# Two Helices Against an ABM Domain

What can one tyrosine do for an interface? Here, a tyrosine on a small helical binder packs against a valine and a glutamate of the target, hydrogen bonds to that glutamate, and hydrogen bonds to the backbone of the valine between them. The target is a bacterial ABM domain-containing protein, and the binder is a 77-residue minibinder. Nothing here was measured at the bench: structures and outcomes alike are computed.

Target sequence: MAIIVFSKITITKGFQTWKEMVYEADGKLEEHGIKFIFAGTQKDDPTKLHVIMQFPSMDALEAFKGDEELTKKRIQAGAVVETMEMTPMSDDYLTNYPEPHIRH

Starting binder sequence: SRERLEELIAEFEALAAEFEKDPDEEIAERLMDLYAEIYIEAIENGLEEEVSELLREAARFLVRAIKAVFAQKRANQ

Structure prediction before any mutation:
Amino acid sequence: MAIIVFSKITITKGFQTWKEMVYEADGKLEEHGIKFIFAGTQKDDPTKLHVIMQFPSMDALEAFKGDEELTKKRIQAGAVVETMEMTPMSDDYLTNYPEPHIRH
Amino acid sequence: SRERLEELIAEFEALAAEFEKDPDEEIAERLMDLYAEIYIEAIENGLEEEVSELLREAARFLVRAIKAVFAQKRANQ
């Protein structure tokens, strides 16, 4: 069952550096089946990164959290791991980006 | 190694004390790099649990340091 997770984390080297890390890690993200729905920094605080990710299963979420090599890449890109907050979301959601969803 | 980890921690603490006396963007950037080196060294030596509280404290310091640097930049514009 797919899982939507909102996460928030402090980044210390700017959003461009974080995005470059994501592009370089694309193969690892694909291995975990991770899809980015959204990633962006707060307008009033560019050190606060908000990410909405979809994981194909709880096992995939756990594998992501336990992937030491990906964790090292995120830290090197400026992520302050101890500030990370993850909020699993309900299956019942609404969006019209990138494609509209039919309400359930 | 444990020895390398202890050296990195000592360097972080010394630079953090320097930052408190004279907030500076270059020092904050080095503190961020040292945080990364400490964390990675701990992962590679299986010492994450031993330094977990120190990493938490370092993270809190980094958040404050970054906010102080951004406040300085806004005041100078």
């Amino acid at each position: 069952m797919a899982i939507i997770v909102f996460s928030k984390i402090t980044i210390t080297k700017g959003f461009q550096t974080w995005k470059e890390m994501v592009y370089e890690a694309d193969g690892k993200l694909e291995e975990h089946g991770i899809k980015f729905i959204f990633a962006g920094t707060q307008k009033d605080d560019p050190t606060k990164l908000h990410v909405i990710m979809q994981f194909p299963s709880m096992d995939a979420l756990e594998a992501f959290k336990g992937d030491e090599e990906l964790t090292k890449k995120r830290i090197q890109a400026g992520a302050v791991v101890e500030t990370m907050e993850m909020t699993p979301m309900s299956d019942d959601y609404l969006t019209n980006y990138p494609e509209p969803h039919i309400r359930h | 190694s444990r020895e390398r980890l202890e050296e990195l921690i000592a360097e972080f603490e010394a630079l953090a004390a320097e930052f408190e006396k004279d907030p500076d963007e270059e020092i904050a950037e080095r503190l961020m790099d040292l945080y990364a080196e400490i964390y990675i060294e701990a992962i590679e030596n299986g010492l994450e649990e031993e330094v977990s509280e120190l990493l938490r404290e370092a993270a809190r310091f980094l958040v404050r340091a970054i906010k102080a640097v951004f406040a300085q930049k806004r005041a100078n514009q």

That tyrosine is the binder's Y35, and its partners are the target's V80, V81 and E82. It sits on helix 2, where M32 packs on the target's T12, D33 pairs with K13, A36 and Y39 meet I75, I40 and I43 lie along K72, and E44 forms a salt bridge with K72. Helix 3 adds A59 against E82, I66 against T12 and T47, and F70 against P46. Each round below changes the incumbent, the best design so far.

## The middle of helix 2 and the loop before it

Problem: A36 is a small residue in the middle of helix 2. What happens with the substitution A36I?

Solution: It is predicted to be harmful, and the incumbent stays. Alanine packs on the target's I75; isoleucine packs on I75, K13 and Q76. Meanwhile Y35 loses its hydrogen bond to the backbone of V81 and its packing on E82. Perhaps the extra bulk costs more at Y35 than it earns.

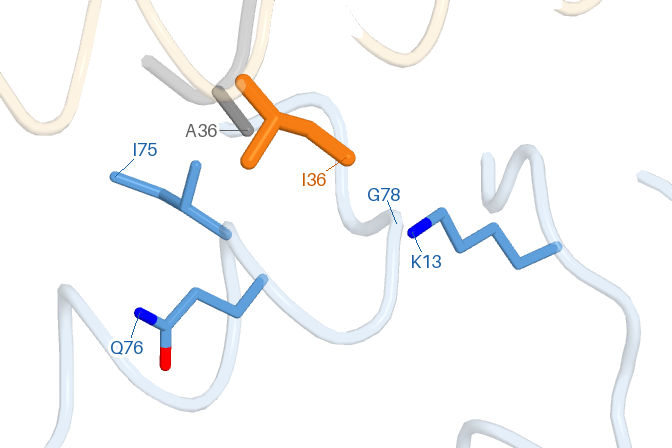
Close-up of A36I, with the old side chain gray, the new one orange and the target's K13, I75, Q76 and G78 blue. These views use one predicted model apiece and draw its polar contacts as dashes; the text counts only contacts that most of the models share.

Problem: P23 lies in the loop leading into helix 2. Does P23A matter?

Solution: The substitution is predicted to be harmless, with no real change, and the incumbent is kept. Neither proline nor alanine has a steady contact with the target, which probably explains the indifference.

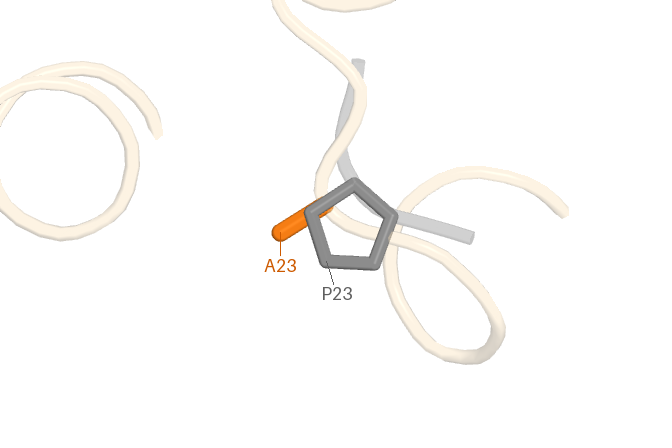
Close-up of P23A, where no target residue is close enough to be drawn.

## Charge and grease along helix 2

Problem: Four substitutions arrive together: D33R, A36N and Y39L on helix 2, and R74K near the end of helix 3. Can the interface absorb them?

Solution: By the model, this variant is far less likely to bind, so the incumbent stands. D33 had a salt bridge with the target's K13, A36 packed on I75, Y39 packed on I75 and V81, and R74 only grazed the target's D44. The new pose is too uncertain to read. Putting arginine opposite K13 likely swaps attraction for repulsion, but the round cannot apportion blame.

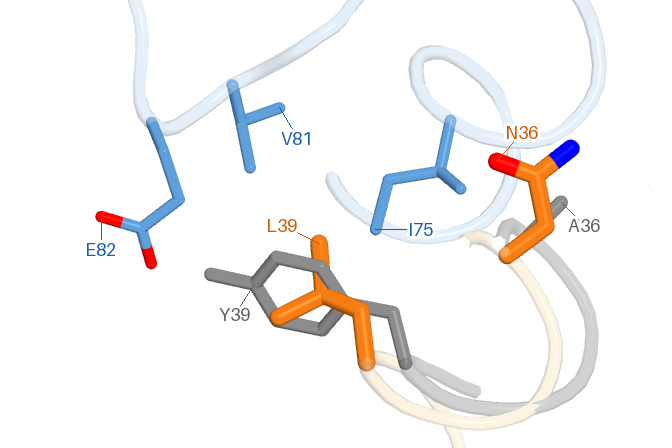
Close-up of Y39L and A36N, with the target's I75, V81 and E82.

Problem: Now two acids on helix 2 change, in D33K and E44I. How much do their charges count?

Solution: The pair is predicted to destabilize the complex badly, and the incumbent is retained. D33 paired with the target's K13, while E44 both packed on K72 and formed a salt bridge with it. No reliable new placement replaces these contacts. A plausible reason is the loss of two negative charges facing lysines, though the two substitutions are not separated.

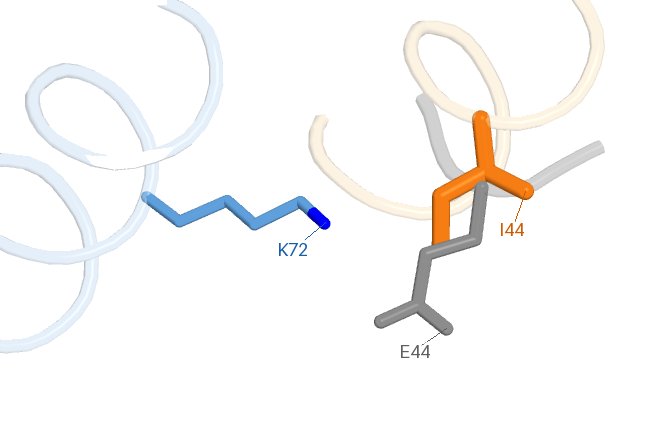
Close-up of E44I, with the target's K72.

Problem: What if the substitutions are M32T, Y35I and I40M on helix 2, with L55Y on helix 3?

Solution: Strongly harmful, the model predicts; the incumbent does not move. M32 packed on T12, I40 on K72 and Q76, and L55 merely brushed E82. Y35 had its packing on V80 and E82 and its hydrogen bonds to E82 and the V81 backbone. The variant's own contacts cannot be trusted. Isoleucine cannot hydrogen bond through its side chain, which may be part of the cost.

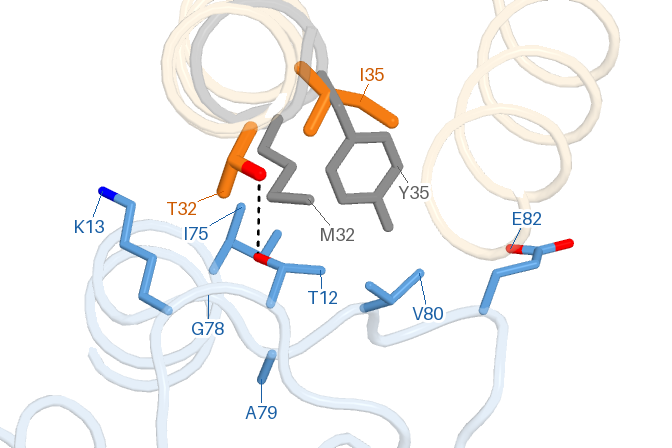
Close-up of M32T and Y35I, with the target's T12, K13, I75, G78, A79, V80 and E82.

Problem: Back to A36, alone again. Would an aromatic ring serve there, as A36F?

Solution: The substitution makes the design less likely to bind, by the model, and it is not carried forward. Alanine's packing on I75 is the known contact; phenylalanine's position is not predicted with confidence. Its size may simply be too much for this spot.

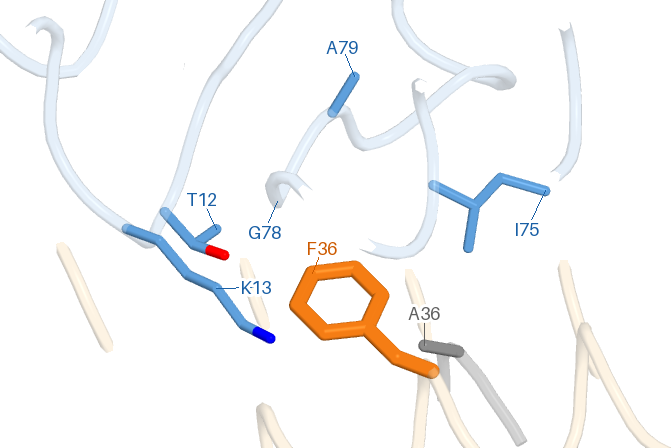
Close-up of A36F, with the target's T12, K13, I75, G78 and A79.

## Both helices at once

Problem: Y35E on helix 2 is joined by E48A, A59V and F70L on helix 3. Does the combination hold?

Solution: It is predicted to be severely harmful, and the incumbent remains. Y35 had its contacts with V80, V81 and E82; A59 packed on E82 and F70 on P46. E48 sat near the target's E68, a like charge. The modelled interface is too unsure to show what replaces them. A glutamate at 35 would probably be repelled by E82, but four changes share the result.

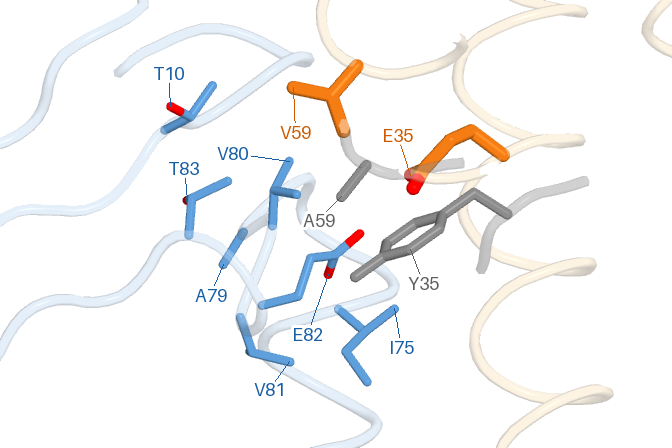
Close-up of Y35E and A59V, with the target's T10, I75, A79, V80, V81, E82 and T83.

Problem: Helix 2 now takes A36G and E44V. Can it lose a methyl group and a charge?

Solution: Not without harm, according to the prediction, and the incumbent stays. A36 had packed on I75 and E44 had packed on and paired with K72; the new contacts are unresolved. Valine cannot form a salt bridge, a likely contributor, though glycine's share is unknown.

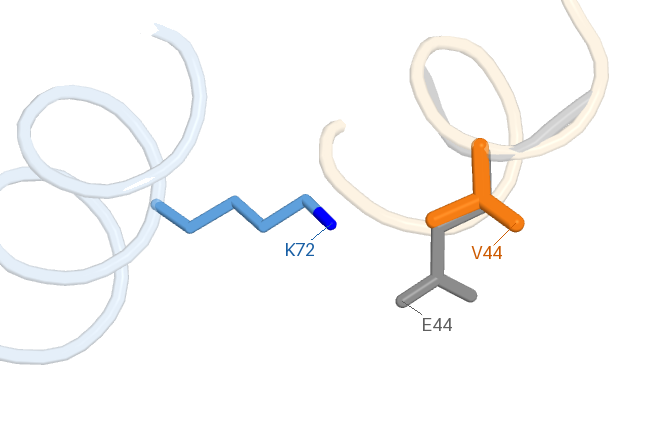
Close-up of E44V, with the variant laid onto the earlier design's pose and the target's K72 drawn.

Problem: Y39 is one turn along from Y35. What does Y39R do by itself?

Solution: This substitution is predicted to be helpful, and the variant becomes the new incumbent. Tyrosine packed on I75 and V81. Arginine keeps both contacts, adds packing on E82 and forms a salt bridge with it; L55 also comes to pack on E82. The likeliest reason is the opposite charges of R39 and E82.

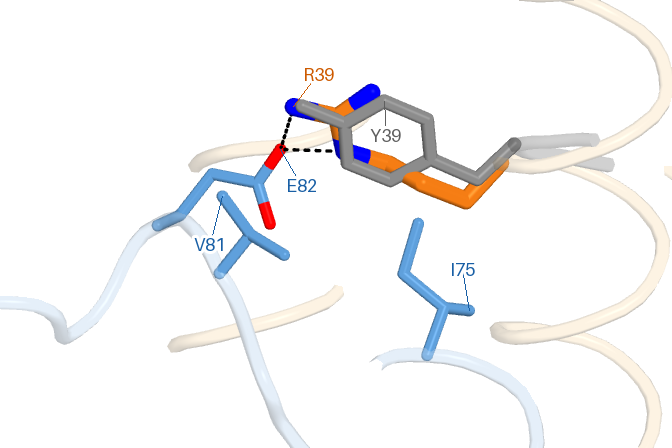
Close-up of Y39R, with the target's I75, V81 and E82.

Problem: Starting from that incumbent, what follows from R39A with E44Y?

Solution: A large drop: the complex is predicted to be much less stable, and the incumbent holds. R39 had its salt bridge with E82 and its packing on I75, V81 and E82, while E44 had its salt bridge with K72. No dependable contacts can be read for the variant. Both substitutions remove a charge that had an opposite partner, which may explain the fall, but their effects are not separated.

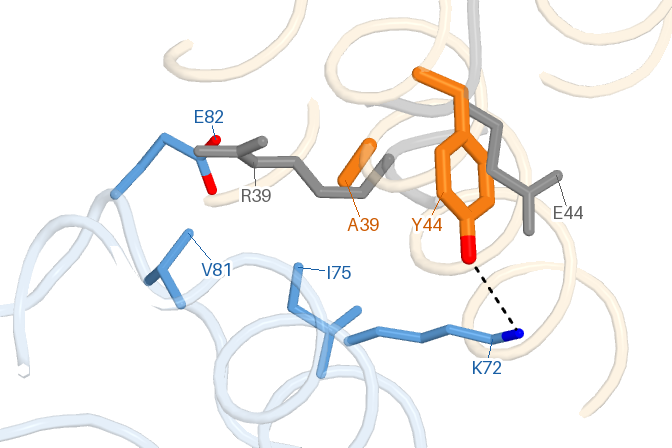
Close-up of R39A and E44Y, with the target's K72, I75, V81 and E82.

## The threonine end of helix 2, and the loop again

Problem: M32N and A36I come together, one helical turn apart. What should we expect?

Solution: The pair is predicted to stabilize the complex, and it is carried forward as the new incumbent. M32 packed on T12; N32 still does, and adds a hydrogen bond to it. Position 36 goes from grazing I75 to packing on I75 and Q76. K67 gains a salt bridge with D45 and a hydrogen bond to T47, while Y35 loses its hydrogen bond to the V81 backbone and I66 its packing on T47. E48 is no longer close to E68. Asparagine's polarity may suit T12, but neither substitution can claim the gain.

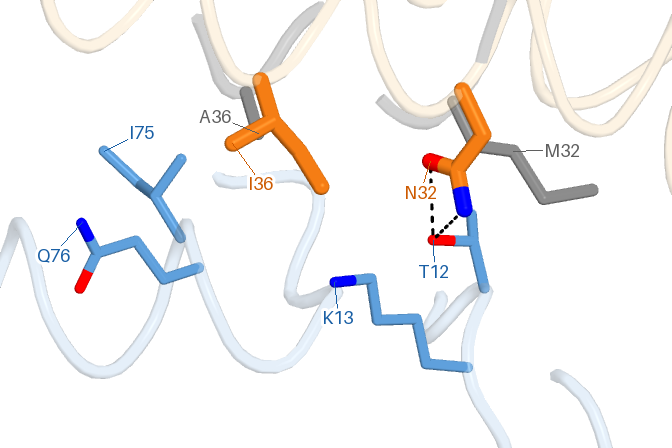
Close-up of A36I and M32N, with the target's T12, K13, I75 and Q76.

Problem: The loop substitution P23A returns on this new background. Does the background change the answer?

Solution: No, it is again predicted to be neutral, and the incumbent is unchanged. Position 23 still has no steady target contact before or after, so there is probably little at the interface for it to alter.

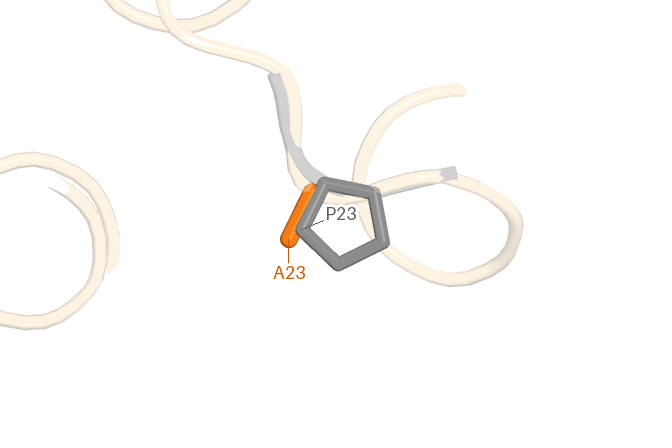
Close-up of P23A, where no target residue is close enough to be drawn.

Problem: Next come N32E and Y35R on helix 2, with R56K and A59L on helix 3. Which way does the design go?

Solution: Far downhill, in the model's prediction, so the incumbent stays. N32 had its hydrogen bond to and packing on T12, Y35 packed on V80 and E82 and hydrogen bonded to E82, A59 packed on E82, and R56 only skimmed it. What the new side chains do is not reliably modelled. Losing the aromatic ring at 35 may weigh heavily, though this round does not isolate it.

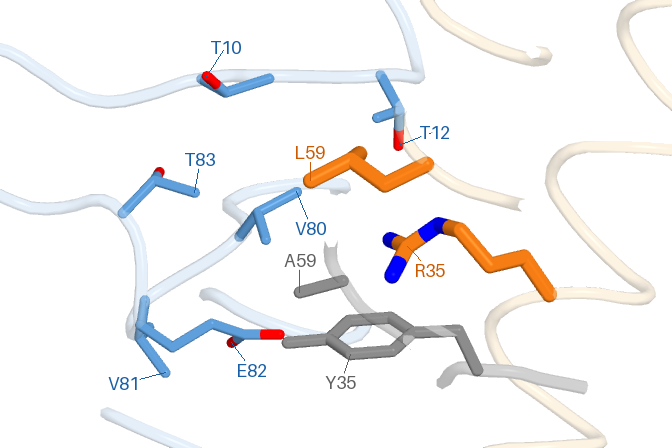
Close-up of Y35R and A59L, with the target's T10, T12, V80, V81, E82 and T83.

## The lysine partners and the far side of helix 3

Problem: E44W on helix 2 is paired with L62A on helix 3. Can a large ring stand in for an acid here?

Solution: The double variant is much less likely to bind, by the model, and is dropped. E44 had a salt bridge with K72 and L62 packed on T12; no firm new contacts emerge. Tryptophan has no charge to offer K72, and that is one probable cost, alongside the smaller alanine at 62.

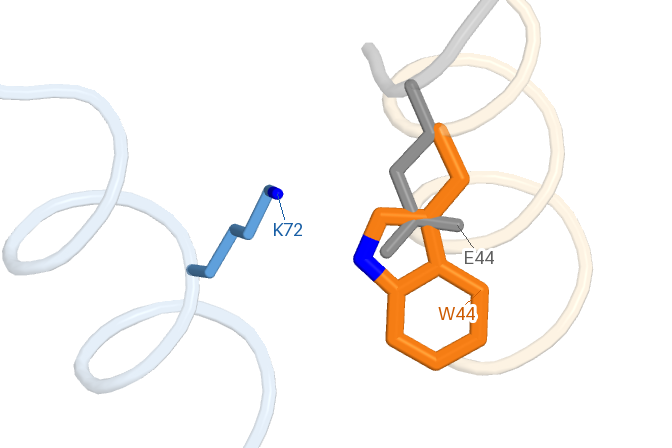
Close-up of E44W, with the target's K72.

Problem: K67 faces the target from helix 3. What does K67N change?

Solution: Almost nothing: it is predicted to be harmless, and the incumbent is kept. Yet lysine's salt bridge with D45 and hydrogen bond to T47 give way to slight touches on D45 and K48, and I36 stops packing on Q76. Perhaps K67's polar contacts contribute little.

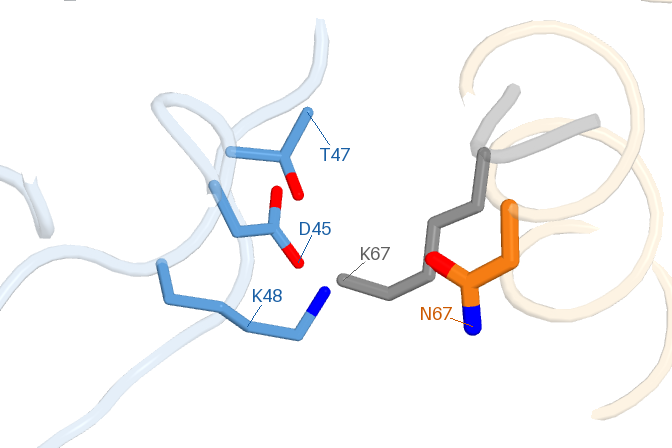
Close-up of K67N, with the target's D45, T47 and K48.

Problem: E44D and N45S on helix 2 join V51Y and A58I on helix 3. What comes of the set?

Solution: Together they are predicted to be helpful, and all four enter the new incumbent. D44 keeps the salt bridge with the target's K72. Positions 45, 51 and 58 have no steady target contact before or after. Y35 regains its hydrogen bond to the V81 backbone, E48 is again near E68, and I40 loses its packing on Q76. These contacts do not settle which substitution helps, or why.

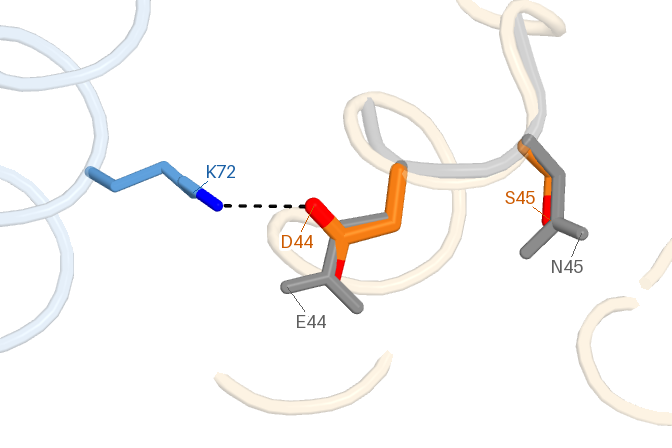
Close-up of E44D and N45S, with the target's K72.

Problem: Finally for helix 2, Y35V is combined with I40Q. Can new hydrogen bonds at 40 offset a smaller residue at 35?

Solution: They do not: the complex is predicted to be strongly destabilized, and the incumbent survives. V35 has no steady target contact, where Y35 had packing on V80 and E82 and hydrogen bonds to E82 and the V81 backbone. I40 packed on K72 and I75; Q40 instead hydrogen bonds to Q76 and the K72 backbone. N32 trades its packing on T12 for a hydrogen bond to that residue's backbone, and I66 packs on T12. Valine lacks tyrosine's ring and hydroxyl, a likely part of the loss.

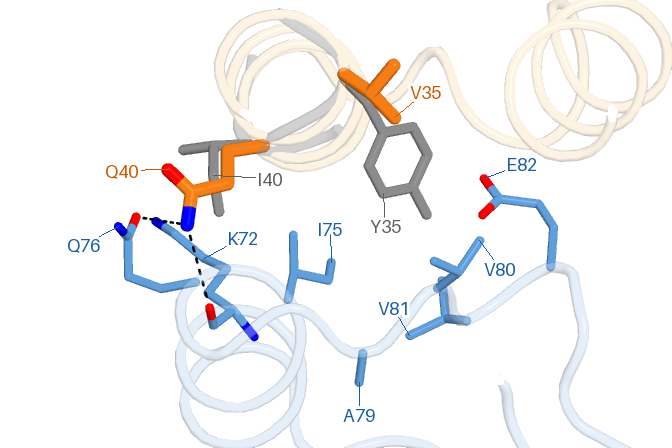
Close-up of I40Q and Y35V, with the target's K72, I75, Q76, A79, V80, V81 and E82.

The overall best is therefore the incumbent carrying M32N, A36I, Y39R, E44D, N45S, V51Y and A58I. It is predicted to be far more likely to bind than the starting design.

Final binder sequence: SRERLEELIAEFEALAAEFEKDPDEEIAERLNDLYIEIRIEAIDSGLEEEYSELLREIARFLVRAIKAVFAQKRANQ

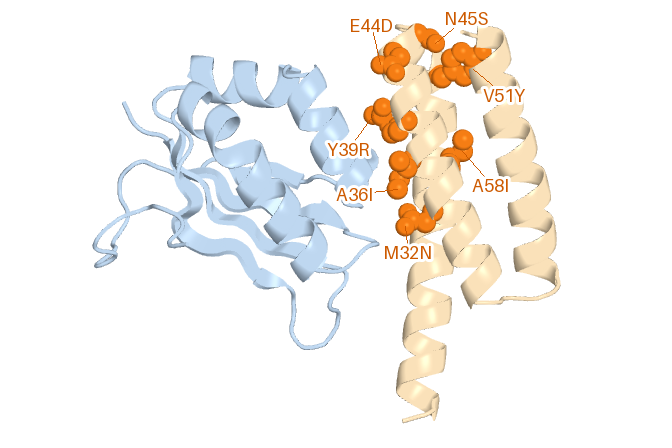
The whole final complex, with the target pale blue, the binder pale orange and the side chains that differ from the start shown as orange spheres.

## What this target wants from a binder

The predictions favor a helix 2 that matches the target's charges and keeps its tyrosine. At 35, isoleucine, glutamate, arginine and valine all appear in strongly harmful combinations; none was tested alone, but tyrosine is the consistent choice. At 39, arginine has the clearest support, since it helped by itself beside E82. At 44, an acid facing K72 is favored: aspartate sits in a helpful set, while isoleucine, valine, tyrosine and tryptophan all sit in harmful ones. An acid at 33 also looks safer than a lysine or arginine near K13, though both replacements came in company.

Position 36 depends on its surroundings. Isoleucine was harmful alone at first, then part of a helpful pair after Y39R, with M32N beside it; phenylalanine was harmful. Asparagine at 32 is favored next to T12, with its own share unproven. Greasy residues at 40 and 43 pack along K72, and the small A59 and aromatic F70 on helix 3 are best left alone, as their replacements appeared only in harmful groups. Positions 23 and 67 tolerate the single changes tried. Above all, the predictions advise against placing like charges opposite the target's lysines and E82, or giving up Y35 for new contacts elsewhere.